User: A glutamate in a loop of my target, an SCP domain-containing protein from Gammaproteobacteria, meets both chains of an antibody Fv.

The target: MAGDCKMDETDRALLNRVNEARSQPRQCGDQNFDAAEPLSWNCKLTDAARAHSEDMVELEFFSHTGPEGREIGERVSQRNYTWSAVGENIAAGQNSVDQVVDGWLSSPGHCANIMRAEFTEMGAARIEAPGSKYSPLWTQVFARQR

The starting Fv: VH: QVQLQESGPGLVKPSETLSLTCTVSGFSISRYNLHWVRQAPGKGLEWLGVIKFADETDYNTPFTSRLTISVDTSKNQFSLKLSSVTAADTAVYYCARVRFLAFAHWGQGTLVTVSS VL: EIVLTQSPDFQSVTPKEKVTITCRASQSIKTAVHWYQQKPDQSPKLLIKHARILQSGIPSRFSGSGSGTDFTLTINSLEAEDAATYYCQQSFETIRTFGQGTKLEIK

A model of the two together, with the target as the first chain:
Amino acid sequence: MAGDCKMDETDRALLNRVNEARSQPRQCGDQNFDAAEPLSWNCKLTDAARAHSEDMVELEFFSHTGPEGREIGERVSQRNYTWSAVGENIAAGQNSVDQVVDGWLSSPGHCANIMRAEFTEMGAARIEAPGSKYSPLWTQVFARQR
Amino acid sequence: QVQLQESGPGLVKPSETLSLTCTVSGFSISRYNLHWVRQAPGKGLEWLGVIKFADETDYNTPFTSRLTISVDTSKNQFSLKLSSVTAADTAVYYCARVRFLAFAHWGQGTLVTVSS
Amino acid sequence: EIVLTQSPDFQSVTPKEKVTITCRASQSIKTAVHWYQQKPDQSPKLLIKHARILQSGIPSRFSGSGSGTDFTLTINSLEAEDAATYYCQQSFETIRTFGQGTKLEIK
């Protein structure tokens, strides 16, 4: 069915880098995080991430707050994912997985999202908009099912 | 089907306010950025401004003191007001919708003449 | 403000000829340029977005190229229906600007 999402090479590289970071203790800013279990890829979280990156390209904005004032929790719930924890990282302009993950890990808030032990699943999307100052737009979504 | 249609008075007196409405159909205006563009007779296209989905506006520099763009989601309409008009504001006025940064959908345009 | 300068302003052309219209930006805009066709008393019609992506329903004789500051629109075998004014437009900044236009007429 069209709702199945097979991971492409970018998706696998992104998940691998995130799980590599989670496999060891890490300091994010002033906050210390223990090693966490590896995340599993989830298609509903990927659909939420893709829609947000598409909105950011189409509507020319860069924010966690999307159309109708919707935040990440509501966007994930709209994909029939019932969550007990949810988080989101966004980035603009990085042209490789290494660049975007390194950028997130060097930012305390983004790093904390990557390292939060309560998350069990991740999805993500990169959307190209040639010529846009925001291109490519990356959205990474973390969650735990209820 | 995506459609945009401009409407308003075709004649406006100098120093008064030009007021136009764009009625849209085939999409929700709260989910798209909506633009105004004009074209003086025999001249090129001139971008006026945009209203974004969160009611944030950006106006072309010469118009920042005179231009207001607003939206009425209940009527599927957005509007342009241009104050203190002169003969230089005589133009065909277009509303347009952007897709992937390009003006993919245009209204048919409405001529506004500024004359005494 | 990003200024777009088109060349030529006007060109009288014979059917079947190759026509090239240029658009030069006052600063690099990567590929954030779009091309429109406007016939008399009509709204502009998008032909090409992002320098080279041909829009659905536009004849394959139209093509676009360029990046940075120099862009071209090419009509490889002009047809009579191509008589129109052509505009480039940049979206690199929120404040959009258009080129001054290039009018094509048939001899």

How do they fit together?

Advisor: No binder here has been made or tested, so all structures and binding effects are predictions. Numbering is sequential along each chain, and residues not marked heavy or light are the target's.

That glutamate, Glu60, forms a salt bridge with light Arg96 and lies against heavy Leu101. The heavy chain also covers Glu58, Leu59, Phe61 and Pro67, while the light chain meets a second loop at Pro130 and Gly131.

User: The first trial swaps heavy phenylalanine 100 to tyrosine in CDR-H3, where its backbone hydrogen-bonds to Glu58. Is that bad news for binding?

Advisor: No, the predicted news is neutral, and the starting design stays. Tyrosine only grazes Glu58, so its hydroxyl seems to add nothing useful.

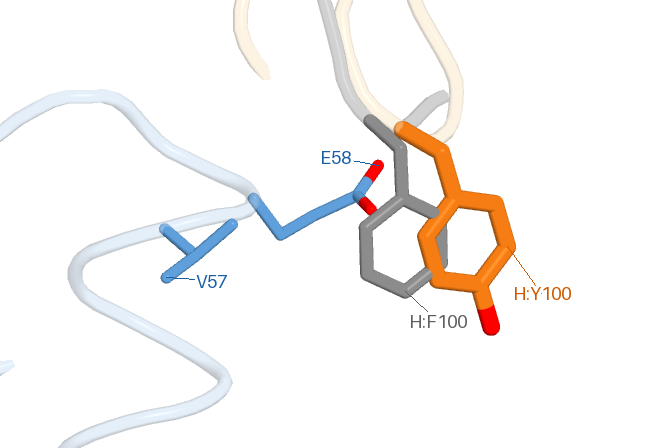
Heavy phenylalanine 100 to tyrosine near Val57 and Glu58, with the old side chain gray, the new one orange and target residues blue. The close-ups each come from a single predicted structure, whose polar contacts are dashed; some don't hold up in repeat predictions, and the text doesn't count them.

User: Light Ala32, in CDR-L1, rests against Gly131. Does swapping light alanine 32 to threonine make a weaker binder?

Advisor: Yes, a far weaker one in the prediction, and the swap is dropped. No reliable bound arrangement emerges. Glycine allows a very close approach, which probably leaves no room for a branched side chain.

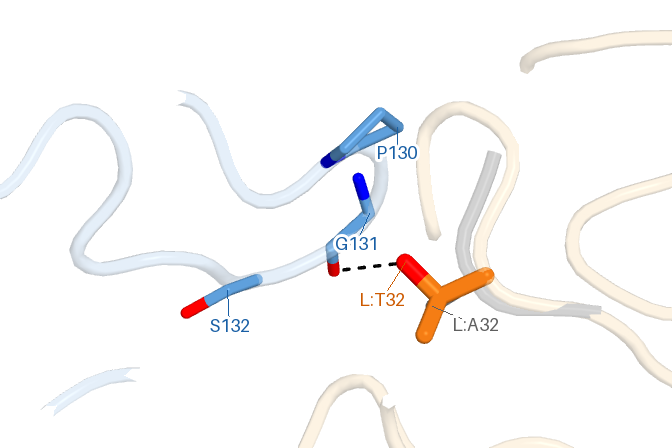
Light alanine 32 to threonine near Pro130, Gly131 and Ser132.

User: Heavy Arg31, in CDR-H1, pairs with Asp55 and touches Pro67. Explain what heavy arginine 31 to tryptophan does.

Advisor: It severely impairs predicted binding, so arginine stays. The Fv cannot be placed with confidence. A bulky, uncharged ring plausibly suits this acidic patch less than a flexible positive charge.

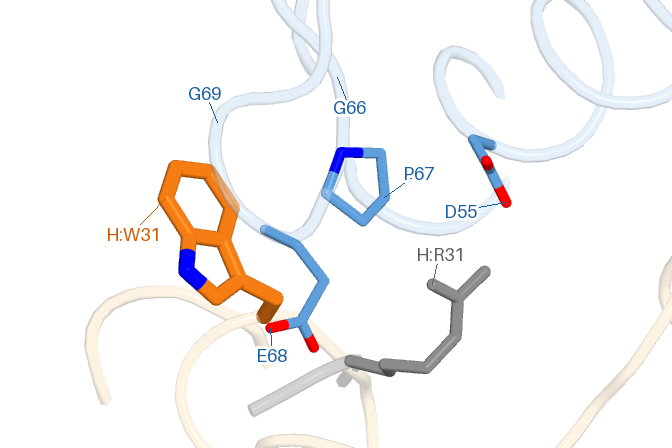
Heavy arginine 31 to tryptophan near Asp55, Pro67 and Glu68.

User: Back at the backbone bond to Glu58, is heavy phenylalanine 100 to histidine bad news?

Advisor: No, computed binding is about the same, and phenylalanine remains. The bond survives, as it needs no particular side chain. Elsewhere, heavy Arg31 leaves Asp55 and Pro67 for Glu68 and nears the like-charged Arg70, changes that may cancel out.

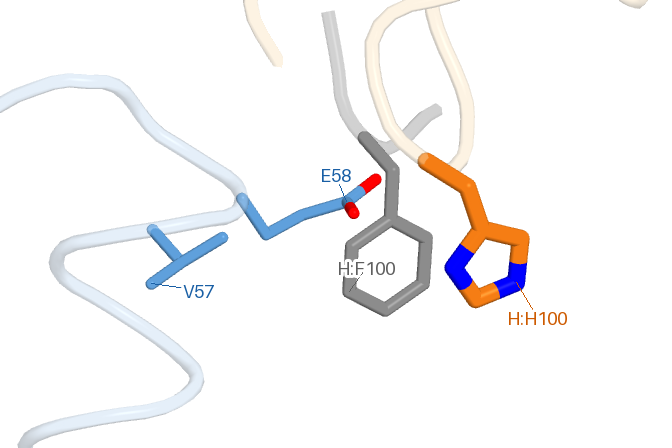
Heavy phenylalanine 100 to histidine near Val57 and Glu58.

User: This trial combines light threonine 31 to leucine in CDR-L1 with light phenylalanine 92 to tryptophan in CDR-L3. The threonine hydrogen-bonds to Gly131's backbone, and the phenylalanine brushes Gly131 and Lys133. Does the pair make a weaker binder?

Advisor: No, a stronger one by prediction, and it becomes the best design so far. Light Leu31 rests on Pro130, and light Trp92 lies along Ser132 and Lys133. Gly131 gains contact with heavy Leu101, and its backbone bonds to light Ser91. Fuller coverage of this loop probably helps, though neither swap can be credited alone.

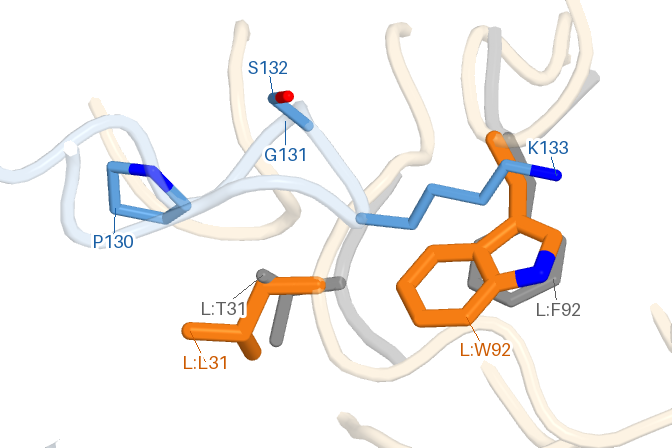
Light threonine 31 to leucine and light phenylalanine 92 to tryptophan along Pro130 through Lys133.

User: Heavy Tyr32, in CDR-H1, hardly reaches Glu58 and Leu59. Explain what heavy tyrosine 32 to arginine does.

Advisor: It greatly impairs modelled binding and is discarded. Arginine finds no lasting partner on the target, and heavy Phe100 loses its backbone bond to Glu58. The tyrosine may support the neighboring CDR-H3 loop despite touching so little of the target.

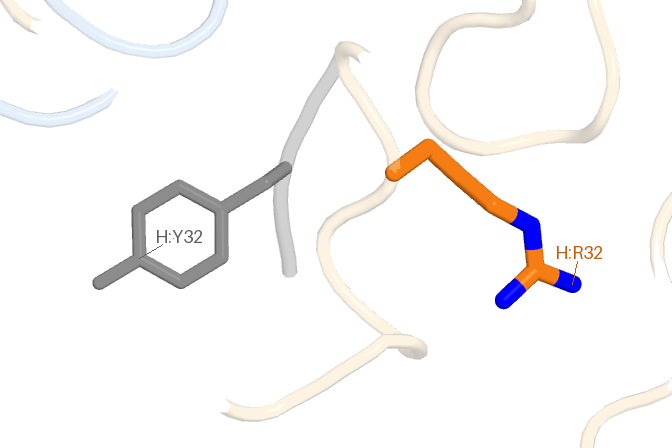
Heavy tyrosine 32 to arginine, with the old binder laid onto the new pose.

User: Heavy Asn33, also in CDR-H1, touches Leu59 and hydrogen-bonds to its backbone, while light Leu31 sits on Pro130. Is heavy asparagine 33 to serine, with light leucine 31 to isoleucine, bad news?

Advisor: Yes, predicted binding suffers badly, and neither swap is kept. The complex has no dependable structure. Serine may be too short to reach Leu59, or isoleucine may fit the proline poorly; this trial cannot separate them.

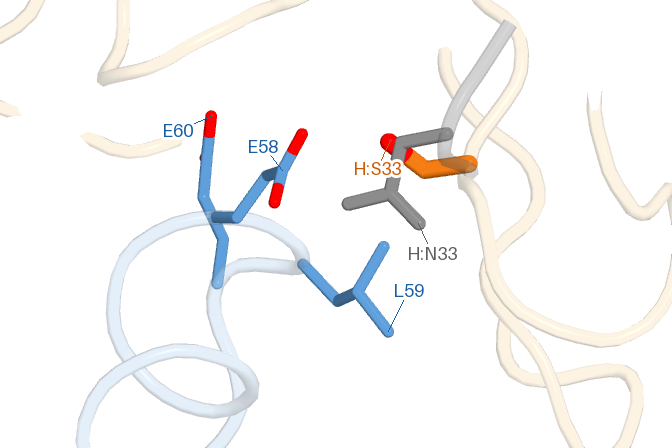
Heavy asparagine 33 to serine near Glu58, Leu59 and Glu60.

User: Heavy Leu101, in CDR-H3, touches Glu60, Gly131 and Ser132. Does heavy leucine 101 to phenylalanine weaken the binder?

Advisor: No, it is predicted to strengthen it, giving the new best design so far. The ring keeps those neighbors and adds Val57 and Ala129, apparently filling the space between the two target segments better. Heavy Phe100 gains a backbone-to-backbone bond with Glu58, heavy Tyr32 meets Leu59, and heavy Asn33 bonds to Glu60's backbone. Some contacts go, including heavy Arg31's salt bridge to Asp55.

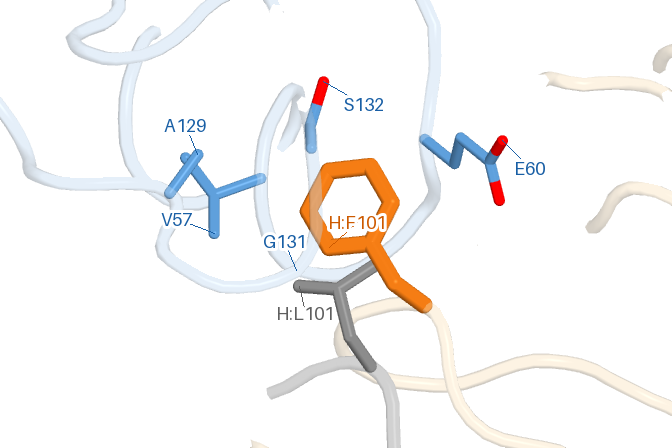
Heavy leucine 101 to phenylalanine among Val57, Glu60, Ala129, Gly131 and Ser132.

User: Explain what light leucine 31 to tryptophan does, where the leucine rests on Pro130.

Advisor: It impairs computed binding, so leucine stays. Tryptophan only skims Pro130, suggesting that it is too large to settle into the same spot.

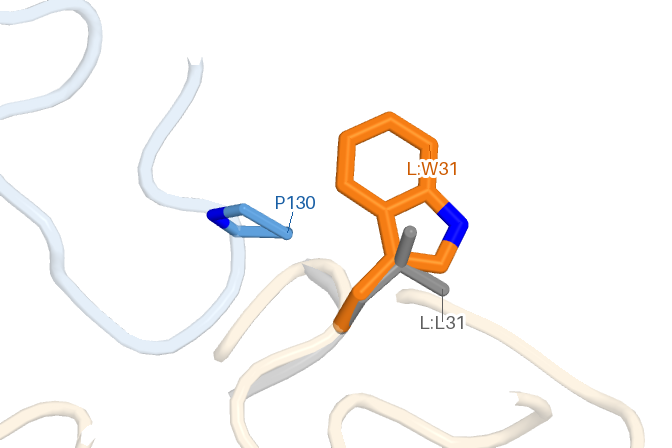
Light leucine 31 to tryptophan beside Pro130.

User: Heavy Phe100 now lies against Val57 and Glu58, besides bonding to Glu58's backbone. Is heavy phenylalanine 100 to tyrosine bad news in this setting?

Advisor: No, the prediction is again neutral, and phenylalanine is retained. Tyrosine makes the same contacts, so the shared ring and backbone likely do the work.

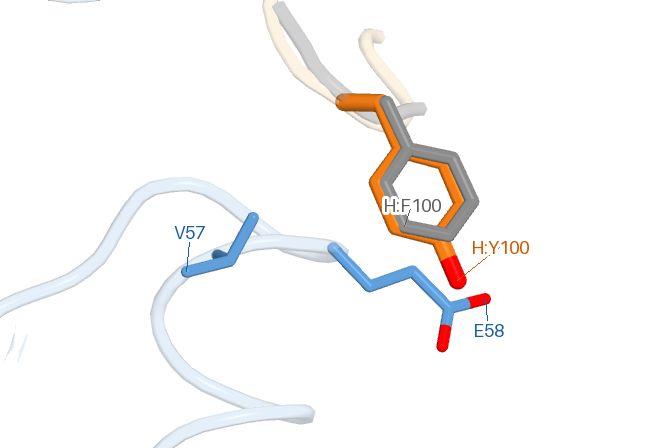
Heavy phenylalanine 100 to tyrosine beside Val57 and Glu58.

User: In CDR-H3, heavy Val98 grazes Glu58 and Glu60, while heavy Phe101 spans from Val57 and Glu60 to the Gly131 loop. Does heavy valine 98 to glutamate, with heavy phenylalanine 101 to tyrosine, make a weaker binder?

Advisor: Yes, it is expected to be far weaker, and both swaps are dropped. No trustworthy pose emerges. The added negative charge may repel Glu58 and Glu60, or the tyrosine hydroxyl may crowd a snug space. Either or both could be responsible.

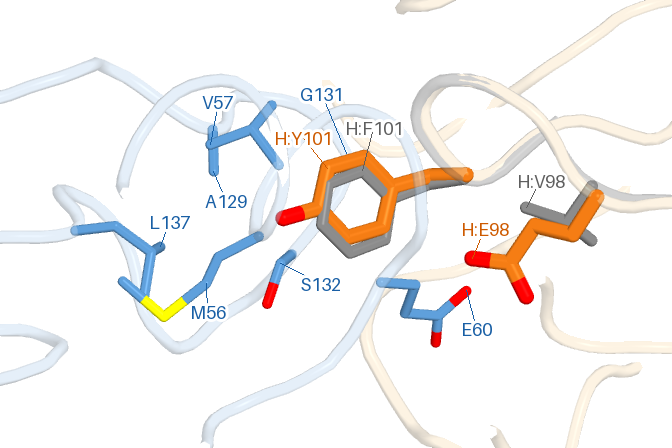
Heavy valine 98 to glutamate and heavy phenylalanine 101 to tyrosine, laid onto the earlier design's pose near Val57, Glu60 and Ala129.

User: Explain what heavy phenylalanine 101 to leucine does together with light leucine 31 to isoleucine, replacing that spanning ring and the side chain on Pro130.

Advisor: The pair impairs predicted binding and is not carried forward. Heavy Leu101 touches only Glu60 and Gly131, and nearby heavy-chain contacts rearrange, while light Ile31 still meets Pro130. Losing the ring is a likely cost, since it helps when introduced alone, but isoleucine's share is unknown.

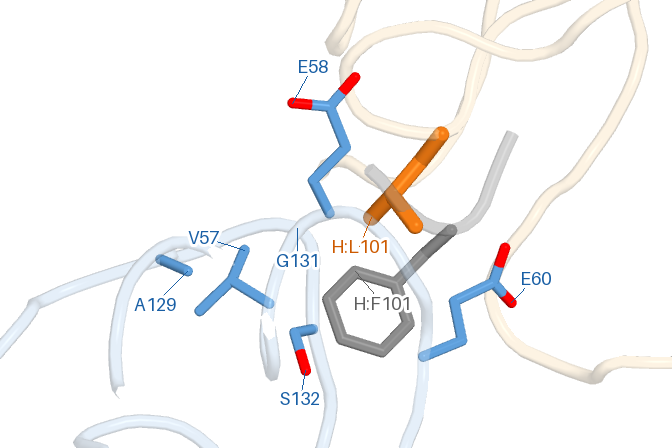
Heavy phenylalanine 101 to leucine near Val57, Glu60, Ala129, Gly131 and Ser132.

User: Heavy Val98 still scarcely reaches Glu58 and Glu60. Is heavy valine 98 to serine bad news?

Advisor: No, good news: predicted binding rises, making this the best design so far. Serine hydrogen-bonds to Glu60, as does the backbone of heavy Arg99, and heavy Arg31 pairs with Glu68. Heavy Asn33 loses its bond to Leu59, and heavy Phe101 leaves Ala129. A small hydrogen-bond donor probably suits Glu60's carboxylate better than valine's hydrocarbon does.

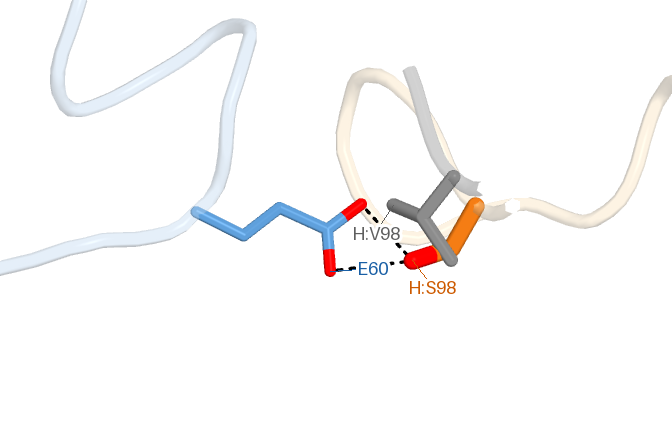
Heavy valine 98 to serine beside Glu60.

User: Besides that backbone bond, heavy Arg99 in CDR-H3 lies against Glu58 and forms a salt bridge with it. Does heavy arginine 99 to histidine make a weaker binder?

Advisor: Yes, weaker as modelled, so arginine stays. Histidine still touches Glu58 and keeps the backbone bond to Glu60, but a hydrogen bond replaces the salt bridge. Histidine is mostly uncharged, and the lost attraction seems to outweigh new packing by heavy Phe53 and heavy Phe101.

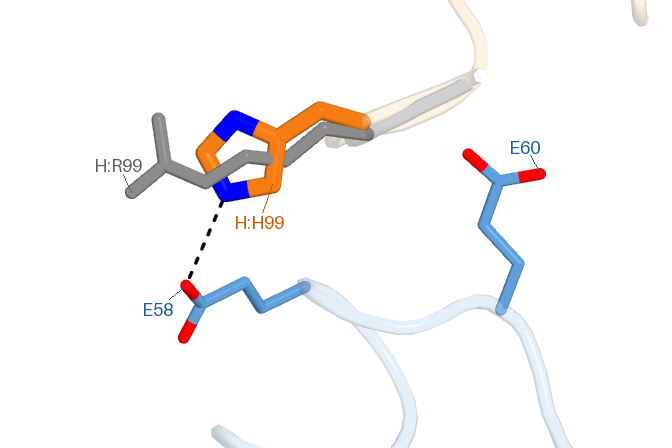
Heavy arginine 99 to histidine near Glu58 and Glu60.

User: Which design is best overall?

Advisor: The one carrying heavy valine 98 to serine, heavy leucine 101 to phenylalanine, light threonine 31 to leucine and light phenylalanine 92 to tryptophan. It is predicted to bind far better than the start, with a confidently modelled interface.

Its sequence: VH: QVQLQESGPGLVKPSETLSLTCTVSGFSISRYNLHWVRQAPGKGLEWLGVIKFADETDYNTPFTSRLTISVDTSKNQFSLKLSSVTAADTAVYYCARSRFFAFAHWGQGTLVTVSS VL: EIVLTQSPDFQSVTPKEKVTITCRASQSIKLAVHWYQQKPDQSPKLLIKHARILQSGIPSRFSGSGSGTDFTLTINSLEAEDAATYYCQQSWETIRTFGQGTKLEIK

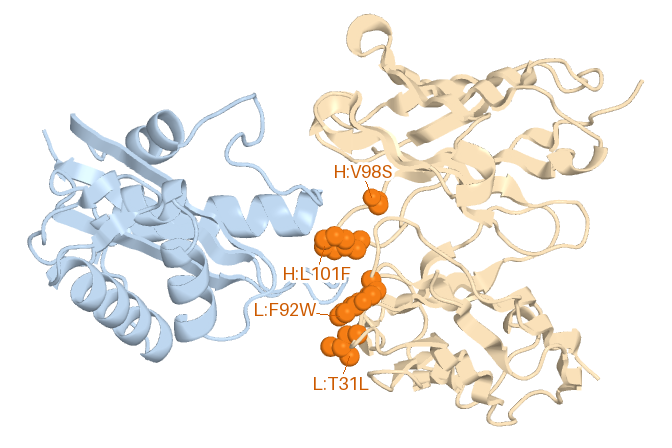
The whole final complex, with the target pale blue, the binder pale orange and side chains that differ from the start as orange spheres.

User: What does this target want from a binder?

Advisor: The predictions favor positive charges and hydrogen-bond donors facing its glutamates: heavy Arg99 at Glu58, heavy Arg31 near Glu68, and heavy Ser98, light Arg96 and the CDR-H3 backbone around Glu60.

They also favor a close fit along the Pro130 loop, with phenylalanine at heavy 101 reaching across to Val57, small alanine at light 32 against Gly131, and light Leu31 and light Trp92, introduced as a pair, on either side. Heavy 100 tolerates tyrosine or histidine without gain, while heavy 32 fares much better with tyrosine than arginine.

They disfavor tryptophan at heavy 31 or light 31, threonine at light 32, and losing the charge at heavy 99. Serine at heavy 33, glutamate at heavy 98, tyrosine at heavy 101 and isoleucine at light 31 also warrant caution, although each appears only alongside another swap.